Nanobody design against a NifU domain-containing protein

The target, a NifU domain-containing protein from Desulfobacterales, possibly a single domain of it: MENINQLLEGHSQNYREMALQSDQYQPLRDADGYGKRTGQCGDTVEMYLRISNDTIQEVGFQIEGCLNTNACANTLAYMAKGKCMDDAWNLTSSHIIDYLETLPPHENHCADLACGAFYLALKNAQDHKQTPWKKQYQRSVPL

The starting nanobody, numbered sequentially like the target rather than by an antibody scheme: QVQLVESGGGLVQPGRSLRLSCAASGYISDKALRAWYRQAPGKQRELVASILVEGITDYADSVKGRFTISRDNGKNTVYLQMNSLKPEDTAVYYCNVNLSDYWGQGTQVTVSS

Folding the sequences together gives this model.
Amino acid sequence: MENINQLLEGHSQNYREMALQSDQYQPLRDADGYGKRTGQCGDTVEMYLRISNDTIQEVGFQIEGCLNTNACANTLAYMAKGKCMDDAWNLTSSHIIDYLETLPPHENHCADLACGAFYLALKNAQDHKQTPWKKQYQRSVPL
Amino acid sequence: QVQLVESGGGLVQPGRSLRLSCAASGYISDKALRAWYRQAPGKQRELVASILVEGITDYADSVKGRFTISRDNGKNTVYLQMNSLKPEDTAVYYCNVNLSDYWGQGTQVTVSS
């Protein structure tokens, strides 16, 4: 008989894998793009992108939040890695929600939060591409 | 098989604090979900708090803002800091790892005048 955890009861395999993944996408040193977003509940997501040849080579993030936020951030990072910048803008909260299958509807804001931080990181990276001299002012993340 | 030993419970007045500890014997993955549950007499065991890693935590609505779950990096120990205790927090508190069926004896917390 399988053990039942109230937090994971009734969740899909995709959700369980993404919710419990804790060290796949560590914050990046010298990221090409950075974005941070704080939700109304106080949860935060910070996104780090390393970009080469207009393609996302590495994704990192740091969160302060719940398992739902962690699941959403991991799913987004999974979908974003390997995308070119133009395609990356097409990733939405709906893609995250559909992949997880069982994210509670009242927690859909966790997907919005992750996407918001991601779009800020994409914008930041795009701005640095157009004005490379400003990259020297970007905050570095210690490893 | 991992053994879990809860400690730190006691009898306290409302508004006071307690810190529970859960020591584990044997190997527990750093990625294992760690949790505190509680069970009052005649009631079902309920989740109180869980922690995957520092910064990724969940809490029951009844304890948000009052209780804090934490873990000791490099040790097999999880903690529950319980502030502003109320009579309704009276229960036996249990820790659990990775949703196992194993439950220790727990530690009693009693909040009363």
């Amino acid at each position: 008989m399988e053990n039942i955890n109230q937090l994971l009861e009734g969740h899909s395999q995709n959700y369980r894998e993404m919710a419990l993944q804790s060290d796949q996408y560590q914050p990046l040193r010298d990221a090409d793009g950075y974005g941070k977003r704080t939700g109304q509940c106080g949860d935060t997501v910070e996104m780090y992108l390393r970009i080469s040849n207009d393609t996302i080579q590495e994704v990192g993030f740091q969160i302060e939040g719940c398992l739902n936020t962690n699941a959403c951030a991991n799913t987004l990072a999974y979908m974003a890695k390997g995308k070119c910048m133009d395609d990356a803008w097409n990733l939405t909260s709906s893609h995250i929600i559909d992949y997880l299958e069982t994210l509670p509807p009242h927690e859909n804001h966790c997907a919005d939060l992750a996407c918001g931080a991601f779009y800020l990181a994409l914008k930041n990276a795009q701005d640095h591409k157009q004005t490379p001299w400003k990259k020297q002012y970007q905050r570095s993340v210690p490893l | 098989q991992v053994q879990l030993v809860e400690s730190g419970g006691g009898l306290v007045q409302p508004g006071r604090s307690l810190r529970l500890s859960c020591a584990a014997s044997g190997y527990i993955s750093d990625k294992a979900l760690r949790a505190w549950y509680r069970q009052a007499p005649g009631k079902q065991r309920e989740l109180v708090a869980s922690i995957l890693v520092e910064g990724i935590t969940d809490y029951a609505d009844s304890v948000k803002g009052r209780f804090t779950i934490s873990r000791d990096n490099g040790k097999n120990t999880v903690y529950l800091q319980m502030n502003s205790l109320k009579p309704e927090d009276t229960a036996v508190y249990y820790c659990n790892v990775n949703l196992s069926d194993y439950w220790g004896q727990g530690t009693q917390v009693t909040v009363s005048s």

All structures here are computer models, and the effects on binding are predicted from their interfaces, not measured.

Q: The starting nanobody is the first template, meaning the best design so far. What does proline in place of Gly55, in its CDR2 loop, do?

A: Predicted binding is weaker, and the template stays. Gly55 makes a backbone-to-backbone hydrogen bond with target Gly65, whereas the proline design cannot be placed reliably. Proline has no amide hydrogen and restricts the backbone, which may disturb this pairing.

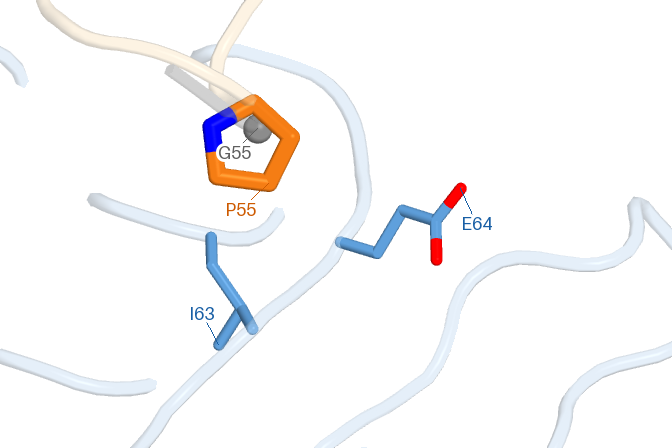
Proline in place of Gly55 near target Ile63 and Glu64, with the old side chain gray, the new one orange and target residues blue. Dashes in these pictures mark polar contacts in a single prediction; only those that persist from model to model count as bonds in the text.

Q: What is the effect of lysine in place of Asp58, in CDR2?

A: The design is expected to be a much weaker binder and is set aside. Asp58 touches target Leu7 and Cys66 and hydrogen bonds to the backbone of Leu67. With lysine, no dependable binding position emerges. A long, positive side chain probably cannot reproduce the short carboxylate's bond.

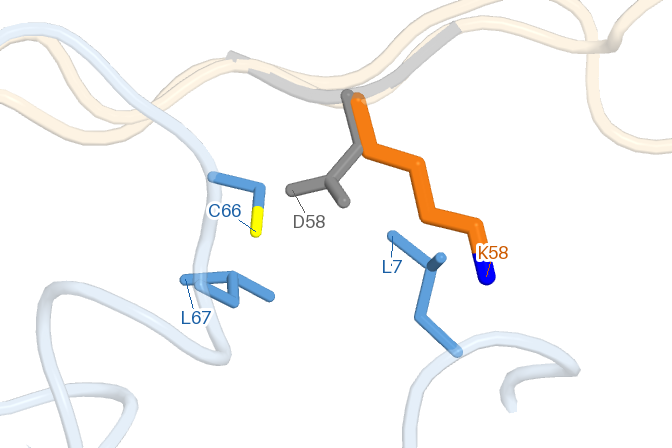
Lysine in place of Asp58, overlaid on the template's pose, with target Leu7, Cys66 and Leu67.

Q: How does the nanobody fare with alanine in place of Gly55 and valine in place of Thr57, both in CDR2?

A: The pair is predicted to strengthen binding, and this design becomes the template. Both positions keep their backbone bonds to target Gly65, and Ala55 adds contact with target Glu64, although the nanobody's Leu99 loses target Asn5. Alanine may steady the loop and valine suits an extended backbone, but neither can be credited alone.

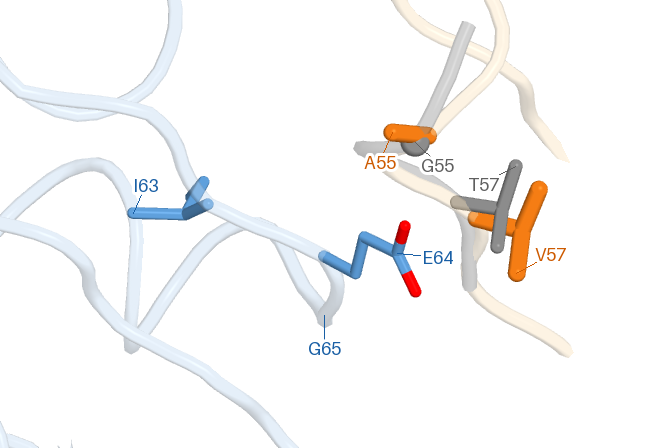
Alanine in place of Gly55 and valine in place of Thr57, with target Ile63, Glu64 and Gly65.

Q: What follows from phenylalanine in place of Leu52, in CDR2?

A: Predicted binding is stronger, so Phe52 joins Ala55 and Val57 in the template. Leucine lies against target Leu20, Ser22 and Leu67; the ring keeps all three and reaches Gln21, plausibly covering this partly hydrophobic patch more fully. The nanobody's Leu33 also gains contact with target Leu7 and Leu20, and its Arg45 gains a backbone hydrogen bond to target Asn3.

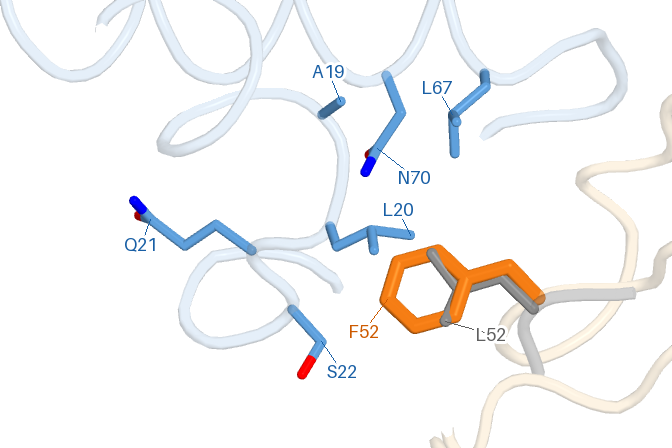
Phenylalanine in place of Leu52, with target residues including Leu20, Gln21, Ser22 and Leu67.

Q: What happens with isoleucine in place of Asp101, in CDR3?

A: This replacement is predicted to weaken binding sharply and is dropped. Asp101 only grazes target Ile4, yet the isoleucine design has no convincing fit to the target. So light a contact does not explain the loss; the aspartate may help shape its own loop.

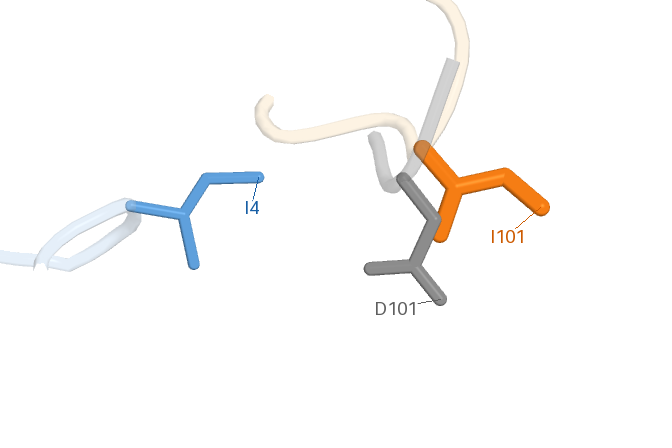
Isoleucine in place of Asp101, overlaid on the template's pose, with target Ile4.

Q: How does glutamine in place of Glu54, in CDR2, compare with the template?

A: Predicted binding is essentially unchanged, and the template keeps Glu54. Glutamate rests against target Tyr25, while glutamine just brushes Tyr25 and Gln62. The two are similar in size, so the negative charge seems to matter little here.

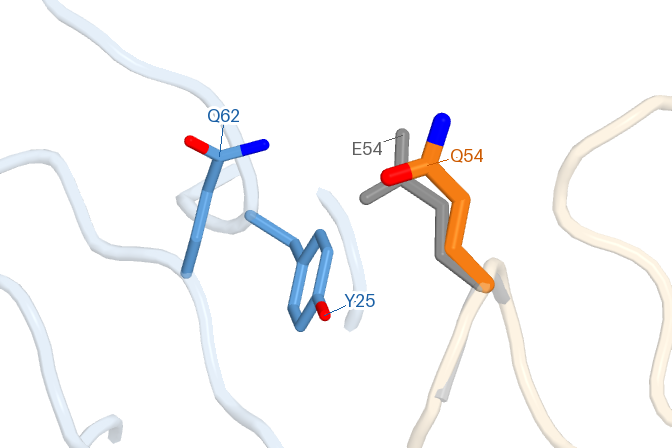
Glutamine in place of Glu54, with target Tyr25 and Gln62.

Q: What comes of leucine in place of Phe52 together with phenylalanine in place of Leu99, in CDR3?

A: The design is expected to be a weaker binder and is not kept. Leu52 gives up target Gln21. Position 99 leaves target Ile4 for His11, Tyr15, Arg16, Leu20 and Leu67, and the nanobody shifts. Its Lys31 trades target Ser22 for a salt bridge with Asp23, Leu33 moves from target Leu7 to Leu67, and Arg45 loses its bond to target Asn3. Undoing Phe52 could account for the decline, so the effect of Phe99 alone is unknown.

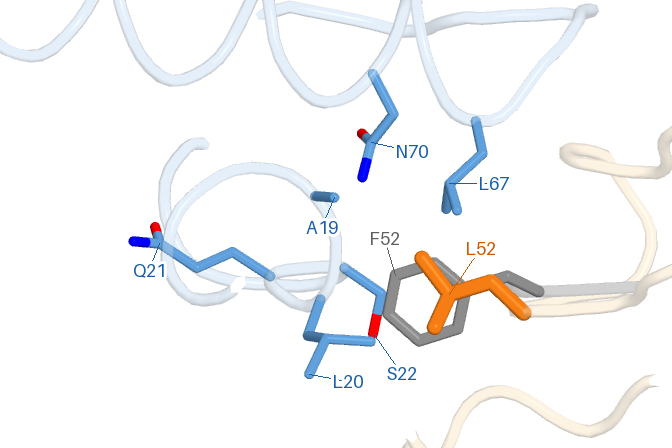
Leucine in place of Phe52, with target residues including Leu20, Gln21, Ser22 and Leu67.

Q: What does glutamine in place of Phe52 do?

A: Predicted binding is far weaker, and Phe52 stays. The ring covers target Leu20, Gln21, Ser22 and Leu67, but with glutamine the nanobody's position becomes uncertain. A flexible, polar amide is probably a poor partner for the two leucines.

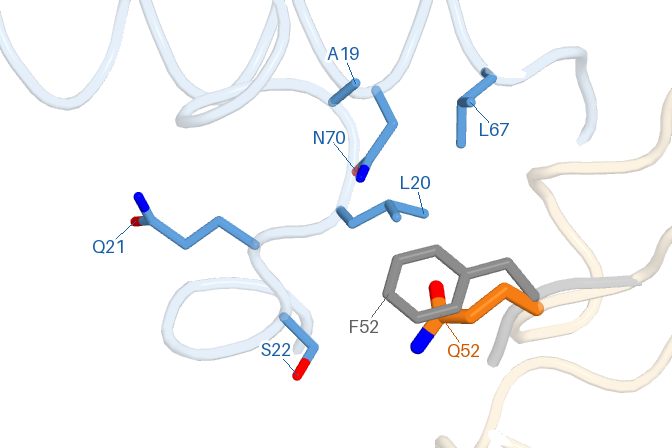
Glutamine in place of Phe52, overlaid on the template's pose, with target residues including Leu20, Gln21 and Leu67.

Q: And tryptophan in place of Phe52?

A: Tryptophan is predicted to weaken binding greatly and is discarded. The modelling finds no trustworthy arrangement to succeed the one with Phe52 against target Leu20 and Leu67. Being aromatic is apparently not enough, and the double ring may be too large for the space.

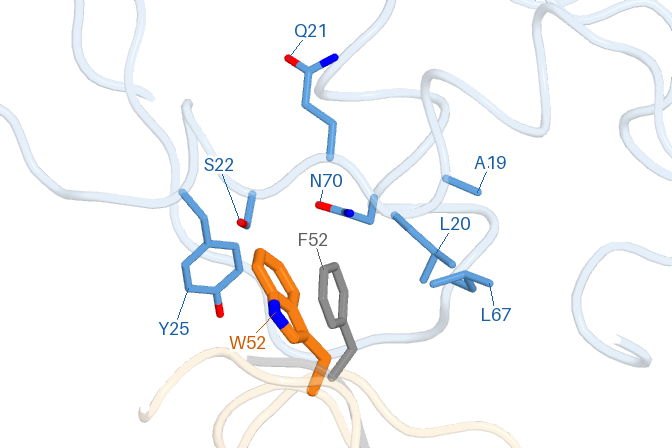
Tryptophan in place of Phe52, overlaid on the template's pose, with target residues including Leu20, Tyr25 and Leu67.

Q: What is the result of leucine in place of Ile56, in CDR2?

A: The design is expected to be a far weaker binder, so Ile56 remains. Isoleucine nestles among target Tyr25, Ile63, Cys66, Leu67 and Asn70. Leucine keeps most of these but exchanges Leu67 for Gly65, and the nanobody's Arg45 loses its bond to target Asn3. Since the two side chains differ only in branching, this site appears to select for shape as well as hydrophobicity.

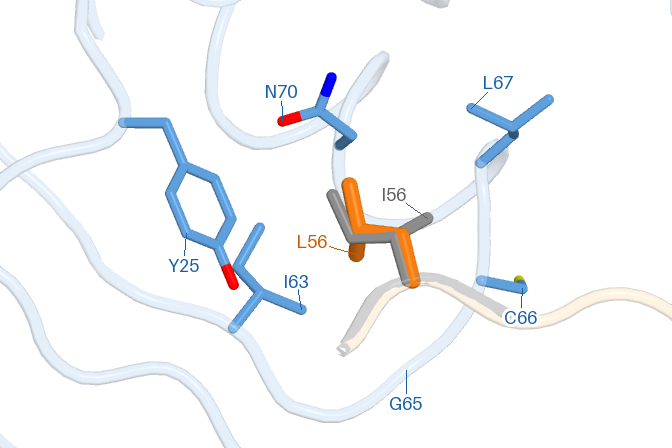
Leucine in place of Ile56, with target Tyr25, Ile63, Gly65, Cys66, Leu67 and Asn70.

Q: How does tryptophan in place of Val53, in CDR2, turn out?

A: Predicted binding is much weaker, and the template is unchanged. Valine sits against target Tyr25, whereas the tryptophan design settles into no reliable position. Its bulky rings may crowd the area where CDR2 meets the target.

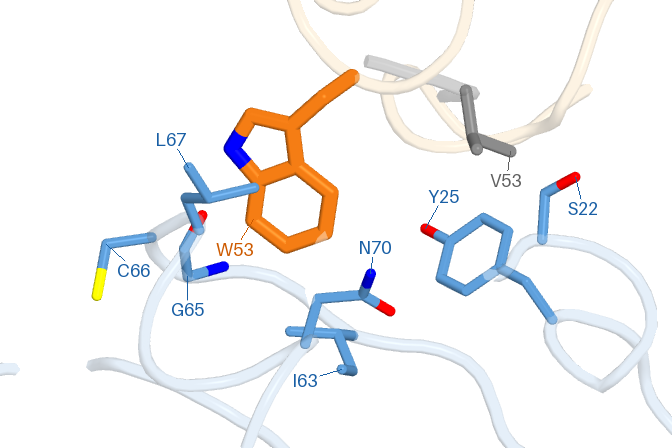
Tryptophan in place of Val53, with target residues including Ser22, Tyr25 and Leu67.

Q: What about serine in place of Phe52?

A: Serine is predicted to weaken binding severely and is left behind. The ring's contacts with target Leu20, Gln21, Ser22 and Leu67 give way to an ill-defined complex. A small, polar side chain would leave the leucines uncovered. Together with leucine, glutamine and tryptophan, this suggests that position 52 needs a hydrophobic group of about phenylalanine's size.

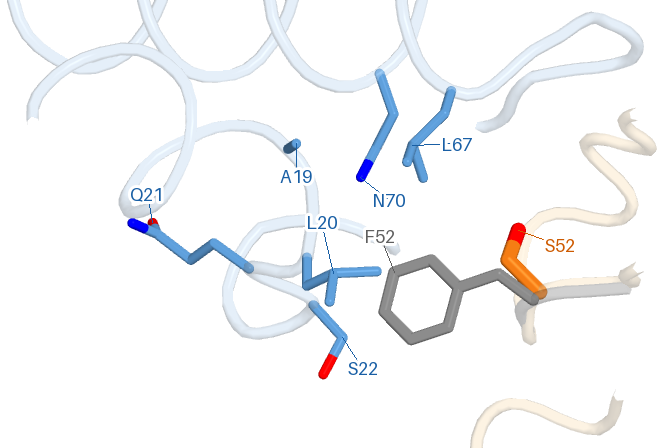
Serine in place of Phe52, overlaid on the template's pose, with target residues including Leu20, Ser22 and Leu67.

Q: What is the effect of isoleucine in place of Val53?

A: The design is expected to be a stronger binder and becomes the template. Isoleucine keeps valine's contact with target Tyr25 and also reaches Ser22, which the nanobody's Phe52 now gives up. Its Lys31 gains a hydrogen bond to the target's Tyr25 backbone, while Arg45 loses the one to target Asn3. One extra carbon seems to fill space that cannot take a tryptophan.

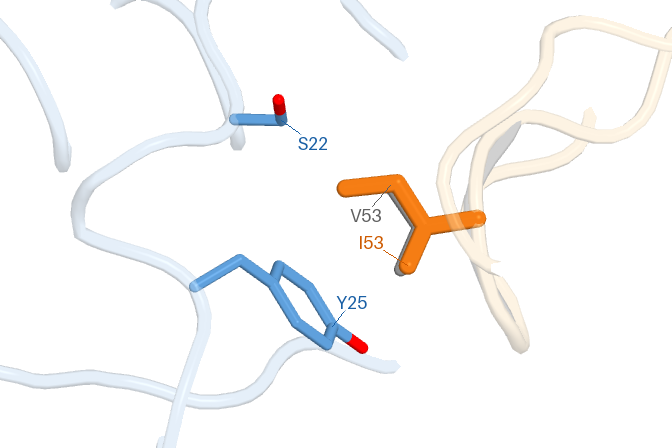
Isoleucine in place of Val53, with target Ser22 and Tyr25.

Q: What happens with tyrosine in place of both Ala55 and Asp58?

A: Predicted binding is far weaker, and neither replacement is kept. In the template, Ala55 touches target Glu64 and pairs with the Gly65 backbone, while Asp58 meets target Leu7, Cys66 and Leu67 and bonds to the Leu67 backbone. The new design cannot be docked with any certainty. Either ring could crowd this close approach, and the blame cannot be divided.

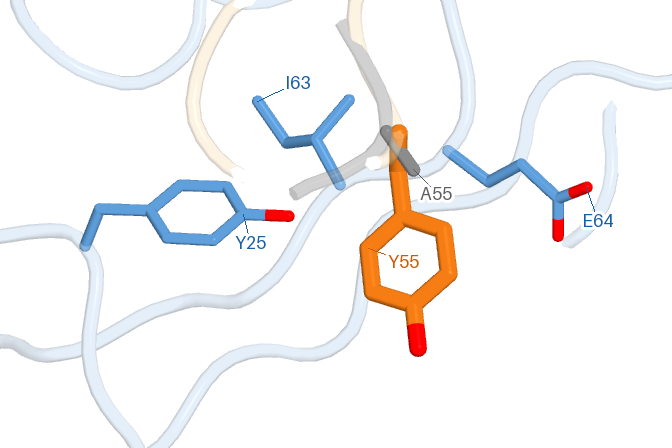
Tyrosine in place of Ala55, with target Tyr25, Ile63 and Glu64.

Q: How does histidine in place of Asn96, in CDR3, fare?

A: It is predicted to weaken binding, so Asn96 stays. Asparagine lightly touches target Ile4, while histidine makes no consistent contact. The nanobody also loses Lys31's bond to target Tyr25, Leu33's contact with target Leu7 and Leu99's with target Ile4. The larger side chain may act indirectly, by unsettling the loops.

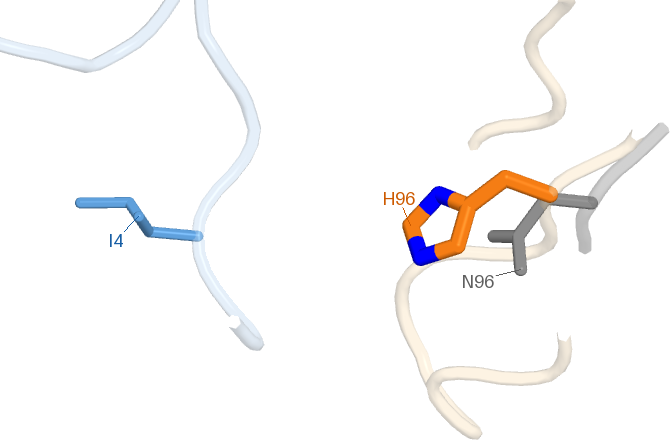
Histidine in place of Asn96, with target Ile4.

Q: What follows from alanine in place of Lys31, in CDR1, together with leucine in place of Ile56?

A: The design is expected to be a much weaker binder, and the template stands. Alanine cannot make lysine's hydrogen bonds to the backbone of target Ser22 and Tyr25, and leucine alters the shape lying against target Ile63, Leu67 and Asn70. No credible binding position results. Leu56 alone already brings a large predicted loss, so the cost of Ala31 cannot be separated.

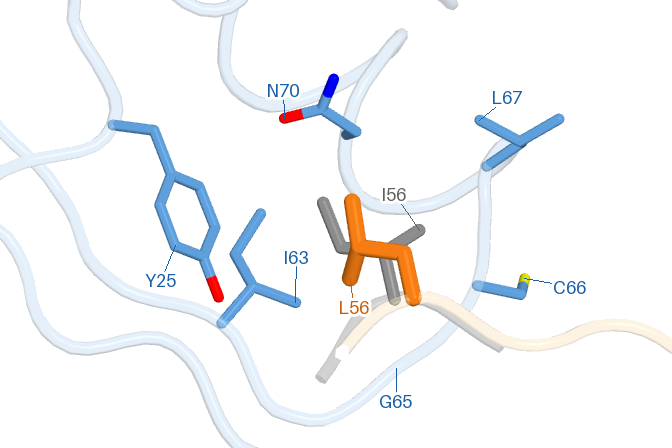
Leucine in place of Ile56, with target Tyr25, Ile63, Gly65, Cys66, Leu67 and Asn70.

The best design overall carries Phe52, Ile53, Ala55 and Val57. Its modelled interface is well defined, and its predicted binding is far stronger than that of the starting nanobody.

Its sequence is: QVQLVESGGGLVQPGRSLRLSCAASGYISDKALRAWYRQAPGKQRELVASIFIEAIVDYADSVKGRFTISRDNGKNTVYLQMNSLKPEDTAVYYCNVNLSDYWGQGTQVTVSS

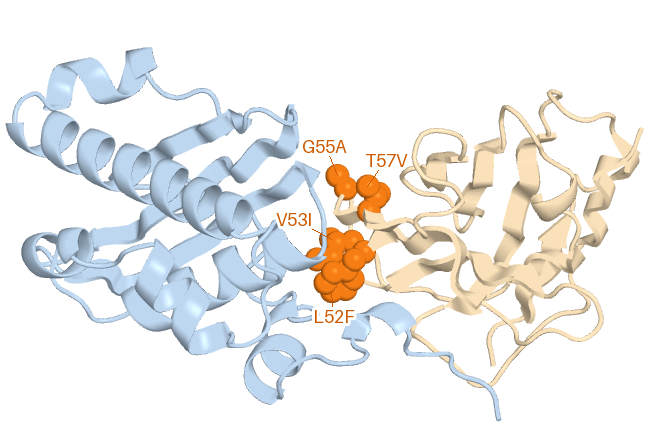
The final complex, with the target pale blue, the nanobody pale orange and the side chains that differ from the start as orange spheres.

For this target, the predictions favor a closely fitted CDR2. They prefer phenylalanine at nanobody position 52, against target Leu20 and Gln21; isoleucine at 53, against target Ser22 and Tyr25; and isoleucine at 56, among target Tyr25, Ile63, Cys66, Leu67 and Asn70. Alanine at 55 and valine at 57, favored as a pair, preserve the backbone bonds to target Gly65, and aspartate at 58 bonds to the target's Leu67 backbone. Position 54 accepts glutamate or glutamine.

Around this core, the nanobody's Lys31 bonds to the backbone of target Ser22 and Tyr25, and its Leu33, Tyr37, Arg45, Leu47, Leu99 and Trp103 meet the target from Ile4 to Leu7, though none is tested alone. The predictions also favor keeping Asn96 and Asp101 in CDR3, despite their slight contact. They argue against polar side chains at 52, tryptophan at 52 or 53, proline at 55, leucine at 56, lysine at 58, and tyrosines at 55 and 58 together.